# A nanobody at the helical face of an enamine/imine deaminase

The target, a bacterial enamine/imine deaminase: MRKIQVKDVPEPKGHYTPAIESGGLVFASGMLPVDLGTGAPIMGSFEEQLEVLFFNLGALLKSAGCTKDDVVKITAYISDIALWARFNAAYSAFFEGHKPARTVVPLGGKLHYGLDVEIEFVAERR

The starting nanobody: QVQLVESGGGLVQAEGSLRLSCLVSGDVSYFYGLGWYRQAPGKQREFVARILFRGVTSYADSVRGRFTISKDNSKKTLYLQMGSLQPEDTAVYYCRLELDYDYWGQGTQVTVSS

This is the structural model for those sequences.
């Protein structure tokens, strides 16, 4: 088992690890659209939240020695079902031709910090 | 492919200002950002600032409040406005395409004299 941290980013203050590699797989904690350096939430449009969220996803994948093409499972949480199409547009743009197994859950309420989206993933270590 | 060319470095006195430019050619991905990094003599390259396509910015603690990153999409140019410069800001400054696996510019020297 190997703990994965994004380079030059402080460890989380909560009781969790950003990602763990075990058995050839990488298991990521839920990621929010926060600034990686400060932890500050992105209080802009849903699209700005999505941009930061997918940047954070890419940064964690890189720290794990993976790419977006190594992602096997995505679970996404959105605050409102009305955001589905906008989420899907950003999601599709990020993964391009790669299609992970996917679950998207509309919560009916805001995530931590009043944010609208959170993603966790499993990736295959190469 | 992406090419990155930095300019605008030079010698400046402490408390002075400088504006760096980075000309970006090629297509930049929807989710990739552009960033500035620096390397002082004998030290590792360190993050300075980043801007994402929609304009969300992030800064290293050491430069927050003094440096401003921006871009002009019509000119395909990334900027770093550096104010209140100190001798500790002396370094070669590099622009970078974030997360796209080590595309770097050639660097531009900034020297801040006391």
């Amino acid at each position: 088992m190997r703990k994965i941290q994004v380079k030059d980013v402080p460890e989380p203050k909560g009781h969790y690890t950003p990602a763990i590699e075990s058995g050839g797989l990488v298991f990521a904690s839920g990621m929010l659209p926060v600034d990686l350096g400060t932890g500050a939430p992105i209080m802009g449009s849903f699209e700005e939240q999505l941009e930061v969220l997918f940047f954070n996803l890419g940064a964690l994948l890189k720290s794990a020695g993976c790419t977006k093409d190594d992602v096997v499972k995505i679970t996404a949480y959105i605050s409102d079902i009305a955001l589905w199409a906008r989420f899907n547009a950003a999601y599709s743009a990020f993964f391009e031709g790669h299609k992970p197994a996917r679950t998207v859950v509309p919560l009916g309420g805001k995530l931590h910090y009043g944010l609208d989206v959170e993603i966790e993933f499993v990736a295959e270590r190469r | 492919q992406v090419q990155l060319v930095e300019s605008g470095g030079g010698l400046v006195q402490a408390e002075g200002s400088l504006r760096l430019s980075c000309l970006v050619s090629g297509d930049v991905s929807y989710f990739y950002g552009l960033g500035w990094y620096r390397q002082a003599p004998g030290k590792q390259r360190e993050f300075v600032a980043r801007i994402l396509f929609r304009g969300v910015t992030s800064y290293a603690d050491s430069v927050r409040g003094r440096f401003t990153i921006s871009k002009d999409n019509s000119k395909k140019t990334l900027y770093l406005q550096m104010g209140s410069l100190q001798p500790e800001d002396t370094a070669v400054y590099y622009c970078r395409l974030e997360l796209d696996y080590d595309y770097w510019g050639q660097g531009t020297q900034v020297t801040v004299s006391s």

The site is mostly helical. On the target, acidic Glu47, Glu48 and Glu51 lie beside a hydrophobic patch that includes Val52, Phe54, Phe55, Ala93 and Phe94, with Lys62 and Lys68 nearby. The binder's CDR2 loop starts out against the glutamates, CDR1 by Ala93, and CDR3 along Phe55 and Lys62.

All structures and outcomes here are computed, and none comes from an experiment. Numbering is sequential along each chain, not by an antibody scheme. Edits are always to the binder, and each mutant is compared with the parent, the best design so far.

## The aromatic stretch of CDR1

The first mutant combines tyrosine 30 to phenylalanine, phenylalanine 31 to glutamate, tyrosine 32 to threonine and valine 56 to tryptophan. Predicted affinity is far lower. In the parent, Tyr30 rests on target Ala93 and Val56 on target Glu48 and Val52, but the mutant cannot be placed reliably. Lost aromatic surface or added bulk in CDR2 could be responsible.

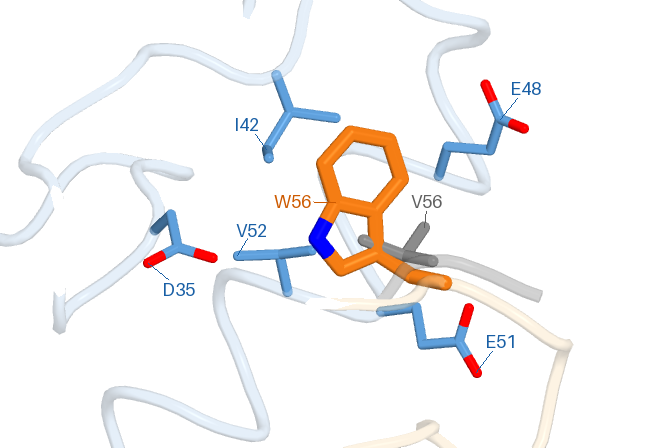
Valine 56 to tryptophan near target Glu48, Glu51 and Val52, with the old side chain gray, the new one orange and target residues blue. Here and below, any dashes link polar atoms that lie close in one sampled model; the text counts only contacts that most of the models share.

Phenylalanine 31 to methionine is predicted to be tolerated, with no real change. Phe31 has no stable contact, whereas flexible Met31 reaches target Phe94, and binder Leu99 gains a backbone hydrogen bond to target Lys62. Losing contacts with target Ala93 and Glu48 may offset these gains. The parent stays.

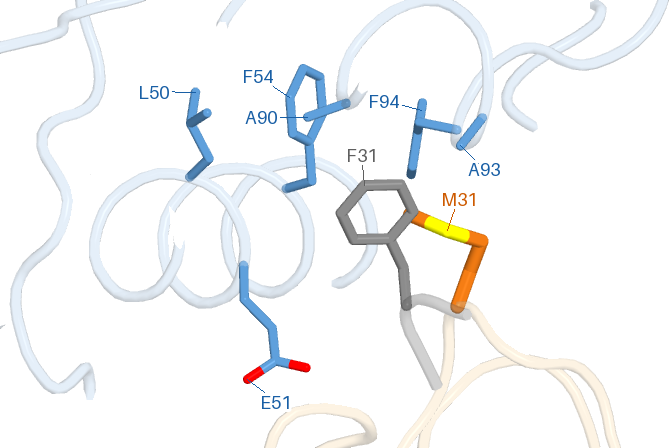
Phenylalanine 31 to methionine, with target Phe54, Ala90, Ala93 and Phe94.

## CDR2 and the glutamates

Arginine 54 to leucine raises predicted affinity, and this mutant becomes the parent. Both residues lie against target Glu47, Glu48 and Glu51 and make a backbone hydrogen bond to Glu51, so the contacts do not explain the gain. Arginine shows no salt bridge here, and leucine may cover the glutamates' carbon chains without the cost of desolvating a charge.

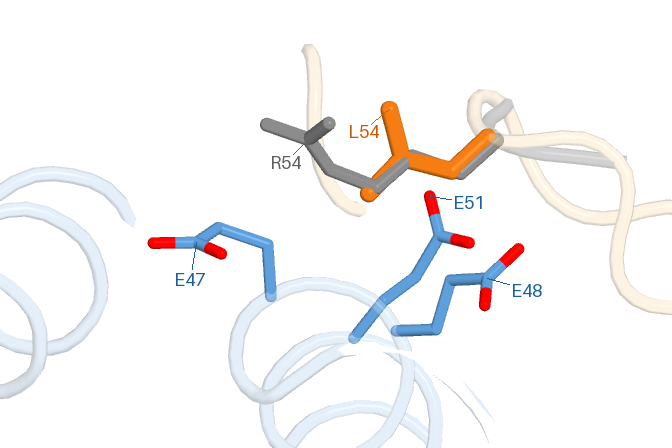
Arginine 54 to leucine, with target Glu47, Glu48 and Glu51.

Leucine 52 to tyrosine is disfavored by the calculation and is dropped. Tyr52 keeps leucine's packing against target Glu51, Val52 and Phe55 and adds a hydrogen bond to target Asp35, which also forms a salt bridge with binder Arg50. These contacts leave the decline unexplained, a reminder that extra interactions need not improve a design.

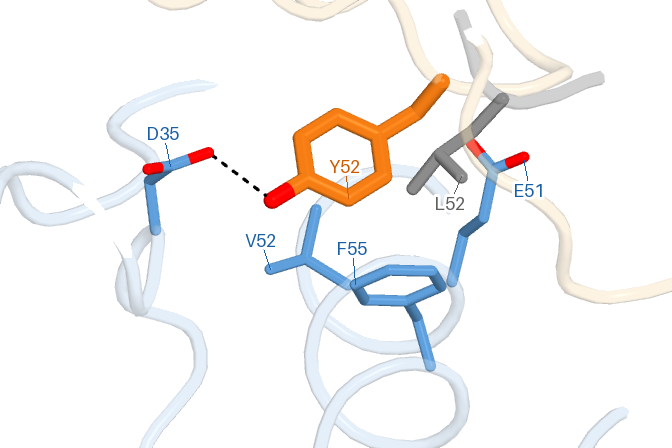
Leucine 52 to tyrosine, with target Asp35, Glu51, Val52 and Phe55.

## The binding loops across the helices

Together, phenylalanine 31 to isoleucine, glycine 55 to alanine, serine 58 to lysine and tyrosine 101 to phenylalanine are predicted to be very damaging. In the current parent, Phe31 sits against target Glu51, Phe54, Ala90, Ala93 and Phe94, and Ser58 hydrogen-bonds to target Asp35. The mutant has no dependable pose. Removing a ring from that patch is a plausible cause, though no edit is isolated.

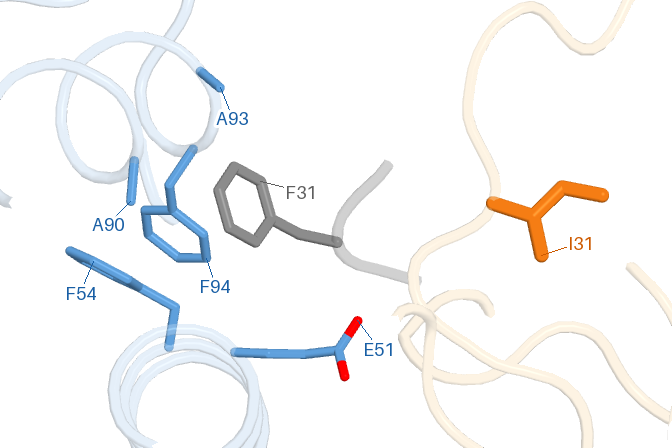
Phenylalanine 31 to isoleucine, laid onto the parent's pose, with target Phe54, Ala93 and Phe94.

Another mutant carries tyrosine 32 to tryptophan, glycine 55 to isoleucine, serine 58 to lysine and tyrosine 101 to aspartate. Its predicted affinity is far higher, and it becomes the parent. The pose shifts. Where Tyr32 has no lasting contact, Trp32 lies against target Glu51, Phe54, Phe55, Ala93 and Phe94 and hydrogen-bonds to the Glu51 backbone, while binder Phe31 gives up much of that patch. Gly55 only grazes target Glu51, but Ile55 covers Glu47, Glu48 and Glu51 and bonds to Glu51 through the backbone.

Binder Ser29 and Tyr30 also gain hydrogen bonds to target Lys68. Lys58 and Asp101 make no stable contacts, so the new hydrophobic side chains are the likelier contributors, although the credit belongs to the set.

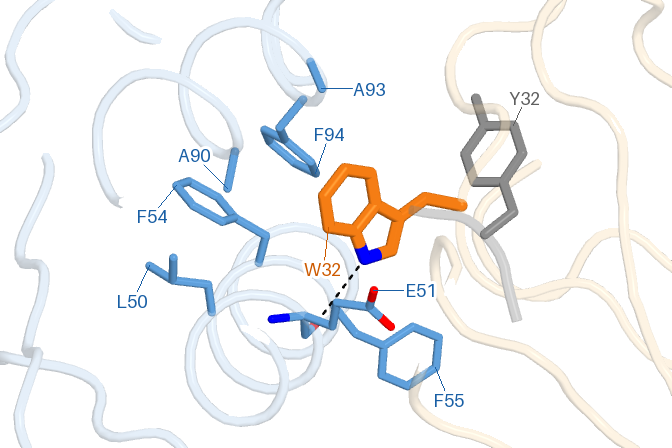
Tyrosine 32 to tryptophan, with target Glu51, Phe54, Phe55, Ala93 and Phe94.

## The flanks of the hydrophobic patch

With tyrosine 30 to asparagine, the mutant is far inferior by the score. Tyr30 lies against target Gly58, Lys68 and Phe94 and hydrogen-bonds to the Lys68 backbone, whereas the Asn30 mutant finds no reliable placement. Asparagine can form hydrogen bonds but probably lacks the reach and flat surface needed here.

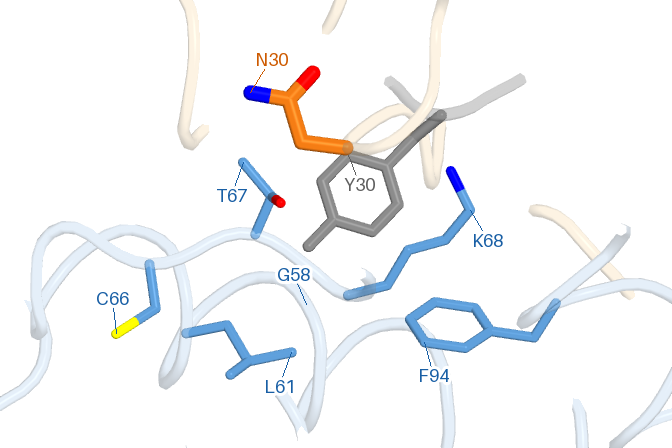
Tyrosine 30 to asparagine, laid onto the parent's pose, with target Gly58, Lys68 and Phe94.

Glutamate 98 to isoleucine lowers predicted affinity, so Glu98 stays. Either side chain touches target Phe55, and the mutant even adds a salt bridge between binder Asp100 and target Lys62. The contacts offer no explanation, but a hydrophobic neighbour evidently does not always call for a hydrophobic residue.

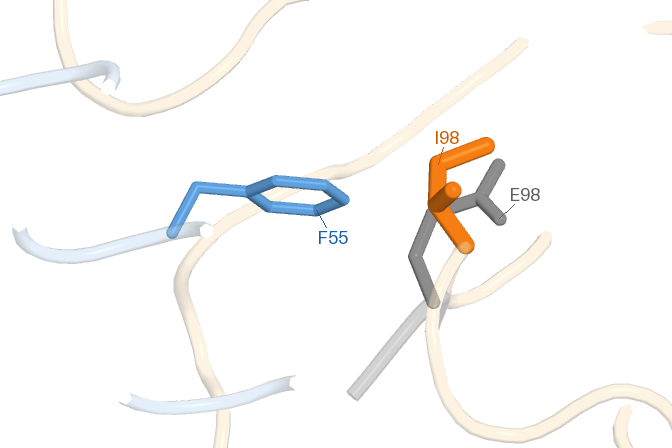
Glutamate 98 to isoleucine, with target Phe55.

## Around target Glu51 and Phe55

The calculation strongly disfavors the combination of tryptophan 32 to tyrosine, phenylalanine 53 to tyrosine, isoleucine 55 to glycine and valine 56 to threonine. The binder adopts a different pose. Tyr32 touches only target Val52 and Phe55, while Tyr53 moves onto target Phe54, Phe55 and Phe94. Gly55 loses contact, and Thr56 hydrogen-bonds to target Glu51 without valine's packing. Tyr53 seems unable to compensate for what is lost.

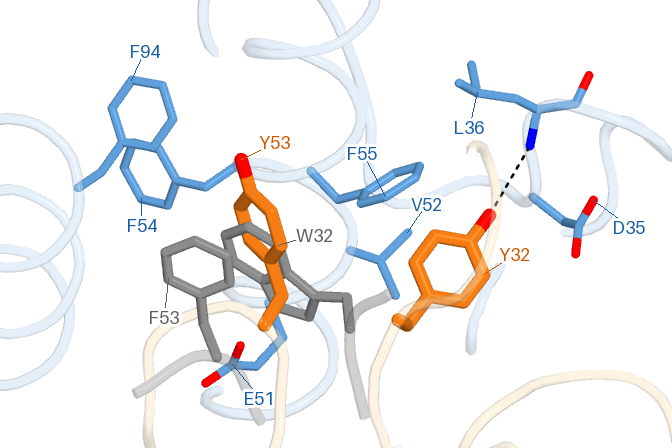
Tryptophan 32 to tyrosine and phenylalanine 53 to tyrosine, the parent laid onto the new pose, with target Glu51, Phe54, Phe55 and Phe94.

Phenylalanine 53 to tryptophan gives much lower predicted affinity. The larger ring still meets target Glu51 and Ala93, but the backbone hydrogen bond to Glu51 disappears. So do the bonds from binder Ser29 and Tyr30 to target Lys68, suggesting that the bulk unseats CDR1 as well.

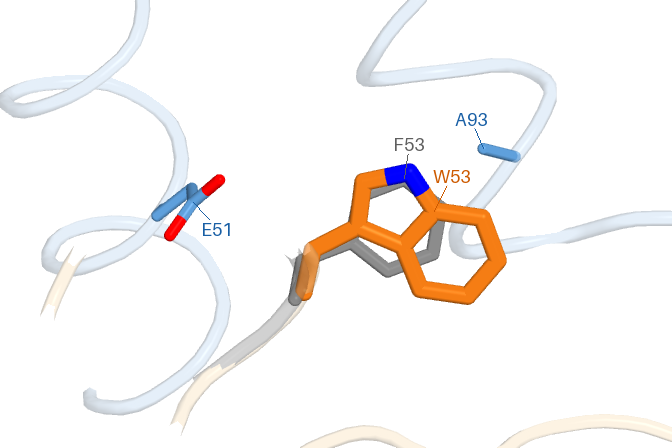
Phenylalanine 53 to tryptophan, with target Glu51 and Ala93.

Glycine 33 to tyrosine is predicted to be highly damaging. Glycine only brushes target Phe55, and tyrosine packs against it, but binder Ser29 and Tyr30 lose their hold on target Lys68. Filling this apparent gap may push the loop out of position.

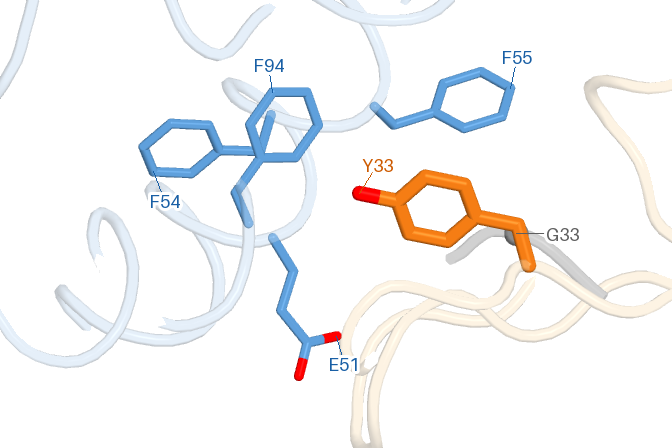
Glycine 33 to tyrosine, with target Glu51, Phe54, Phe55 and Phe94.

A mutant with tryptophan 32 to tyrosine, isoleucine 55 to glycine, valine 56 to isoleucine and leucine 99 to serine is far inferior by the score. In its shifted pose, Tyr32 reaches target Phe55, Gly58 and Phe94 but lacks tryptophan's hydrogen bond. Gly55 and Ile56 make no steady contact with target Glu51. Ser99 trades packing on target Phe55, Gly58 and Ala59 for a backbone bond to Lys62. Reverting positions 32 and 55 again accompanies a large loss, which supports their importance without separating them.

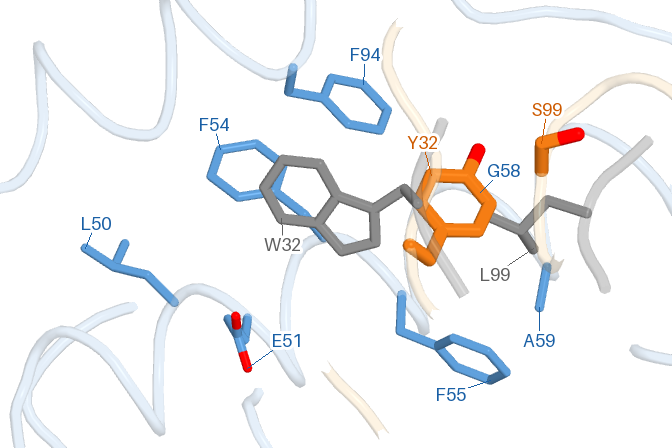
Tryptophan 32 to tyrosine and leucine 99 to serine, with target Phe55, Gly58, Ala59 and Phe94.

Predicted affinity falls steeply with tryptophan 32 to glycine, isoleucine 55 to tyrosine, glutamate 98 to tyrosine and leucine 99 to isoleucine. No trustworthy pose emerges. In the parent, Trp32, Glu98 and Leu99 all meet target Phe55, so this surface is heavily altered. Removing the tryptophan ring is one likely cause.

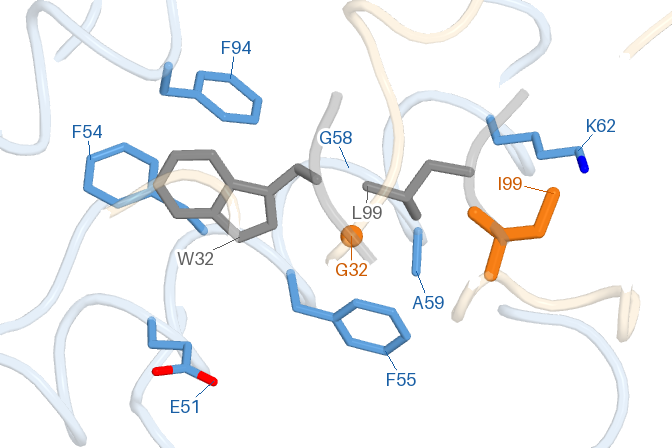
Tryptophan 32 to glycine and leucine 99 to isoleucine, with target Phe54, Phe55, Gly58 and Phe94.

## CDR1 beside target Lys68

Serine 29 to tyrosine, tyrosine 30 to lysine, isoleucine 55 to methionine and aspartate 100 to histidine are together strongly disfavored by the calculation. Tyr29 and Lys30 lose the bonds to target Lys68, Met55 only skims target Glu51, and His100 has no stable partner. A new salt bridge from binder Lys58 to target Asp35 apparently cannot make up for this.

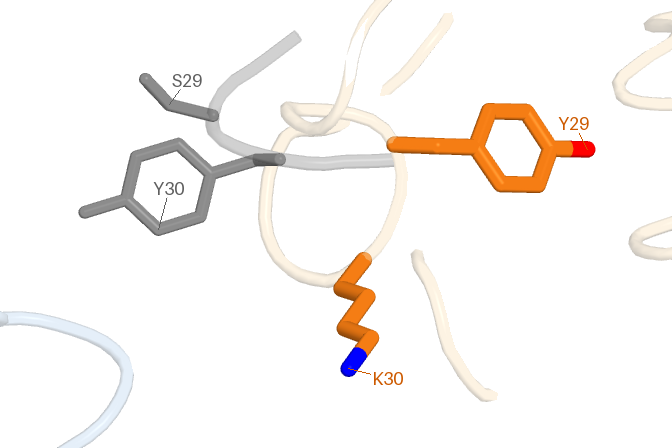
Tyrosine 30 to lysine and serine 29 to tyrosine, the parent laid onto the new pose, with no target residue close enough to draw.

The set of tyrosine 30 to phenylalanine, leucine 54 to phenylalanine, leucine 99 to valine and aspartate 102 to glycine has far lower predicted affinity. Its placement is uncertain. Phe30 lacks the hydroxyl that presumably bonds to the target Lys68 backbone, and Val99 has less reach than leucine toward target Phe55, but neither can be singled out.

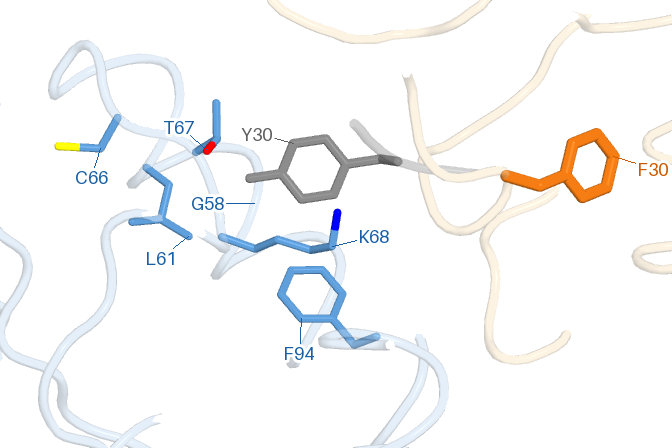
Tyrosine 30 to phenylalanine, laid onto the parent's pose, with target Gly58, Lys68 and Phe94.

Tyrosine 30 to glutamate is predicted to be severely damaging. Despite the nearby positive charge of target Lys68, Glu30 keeps none of tyrosine's contacts, and binder Ser29 loses its bond too. The site appears to need a ring with a hydrogen-bond donor more than an opposite charge.

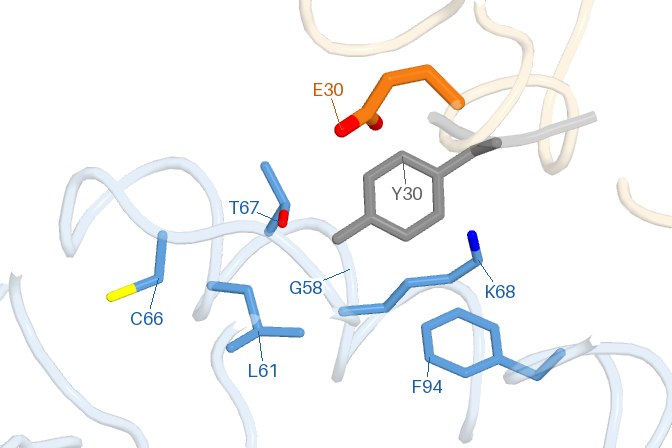
Tyrosine 30 to glutamate, with target Gly58, Lys68 and Phe94.

## What the target wants

The best design overall is this parent: QVQLVESGGGLVQAEGSLRLSCLVSGDVSYFWGLGWYRQAPGKQREFVARILFLIVTKYADSVRGRFTISKDNSKKTLYLQMGSLQPEDTAVYYCRLELDDDYWGQGTQVTVSS

It carries arginine 54 to leucine, tyrosine 32 to tryptophan, glycine 55 to isoleucine, serine 58 to lysine and tyrosine 101 to aspartate. Its predicted affinity is far above the starting design's, though the modelled interface is only moderately confident.

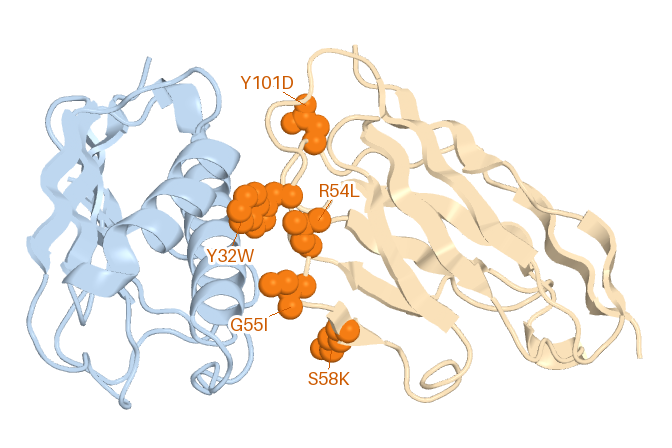
The final complex, target pale blue and binder pale orange, with side chains that differ from the start as orange spheres.

The predictions favor aromatic side chains in CDR1: Trp32 on the target's Phe54, Phe55 and Phe94 patch, and Tyr30, aided by Ser29, at target Lys68. In CDR2 they favor hydrophobic Leu52, Phe53, Leu54, Ile55 and Val56, which surround target Glu51 and hydrogen-bond to it through the backbone. In CDR3 they favor keeping Glu98 and probably Leu99 against target Phe55. Support for Ser29, Trp32, Ile55, Val56 and Leu99 comes only from contacts and combined edits.

The calculations argue against larger rings at binder positions 52 and 53, bulk at Gly33, and small polar or charged replacements for Tyr30. They also give little reward for new salt bridges at the rim, especially when the hydrophobic packing or the bonds to target Lys68 are lost.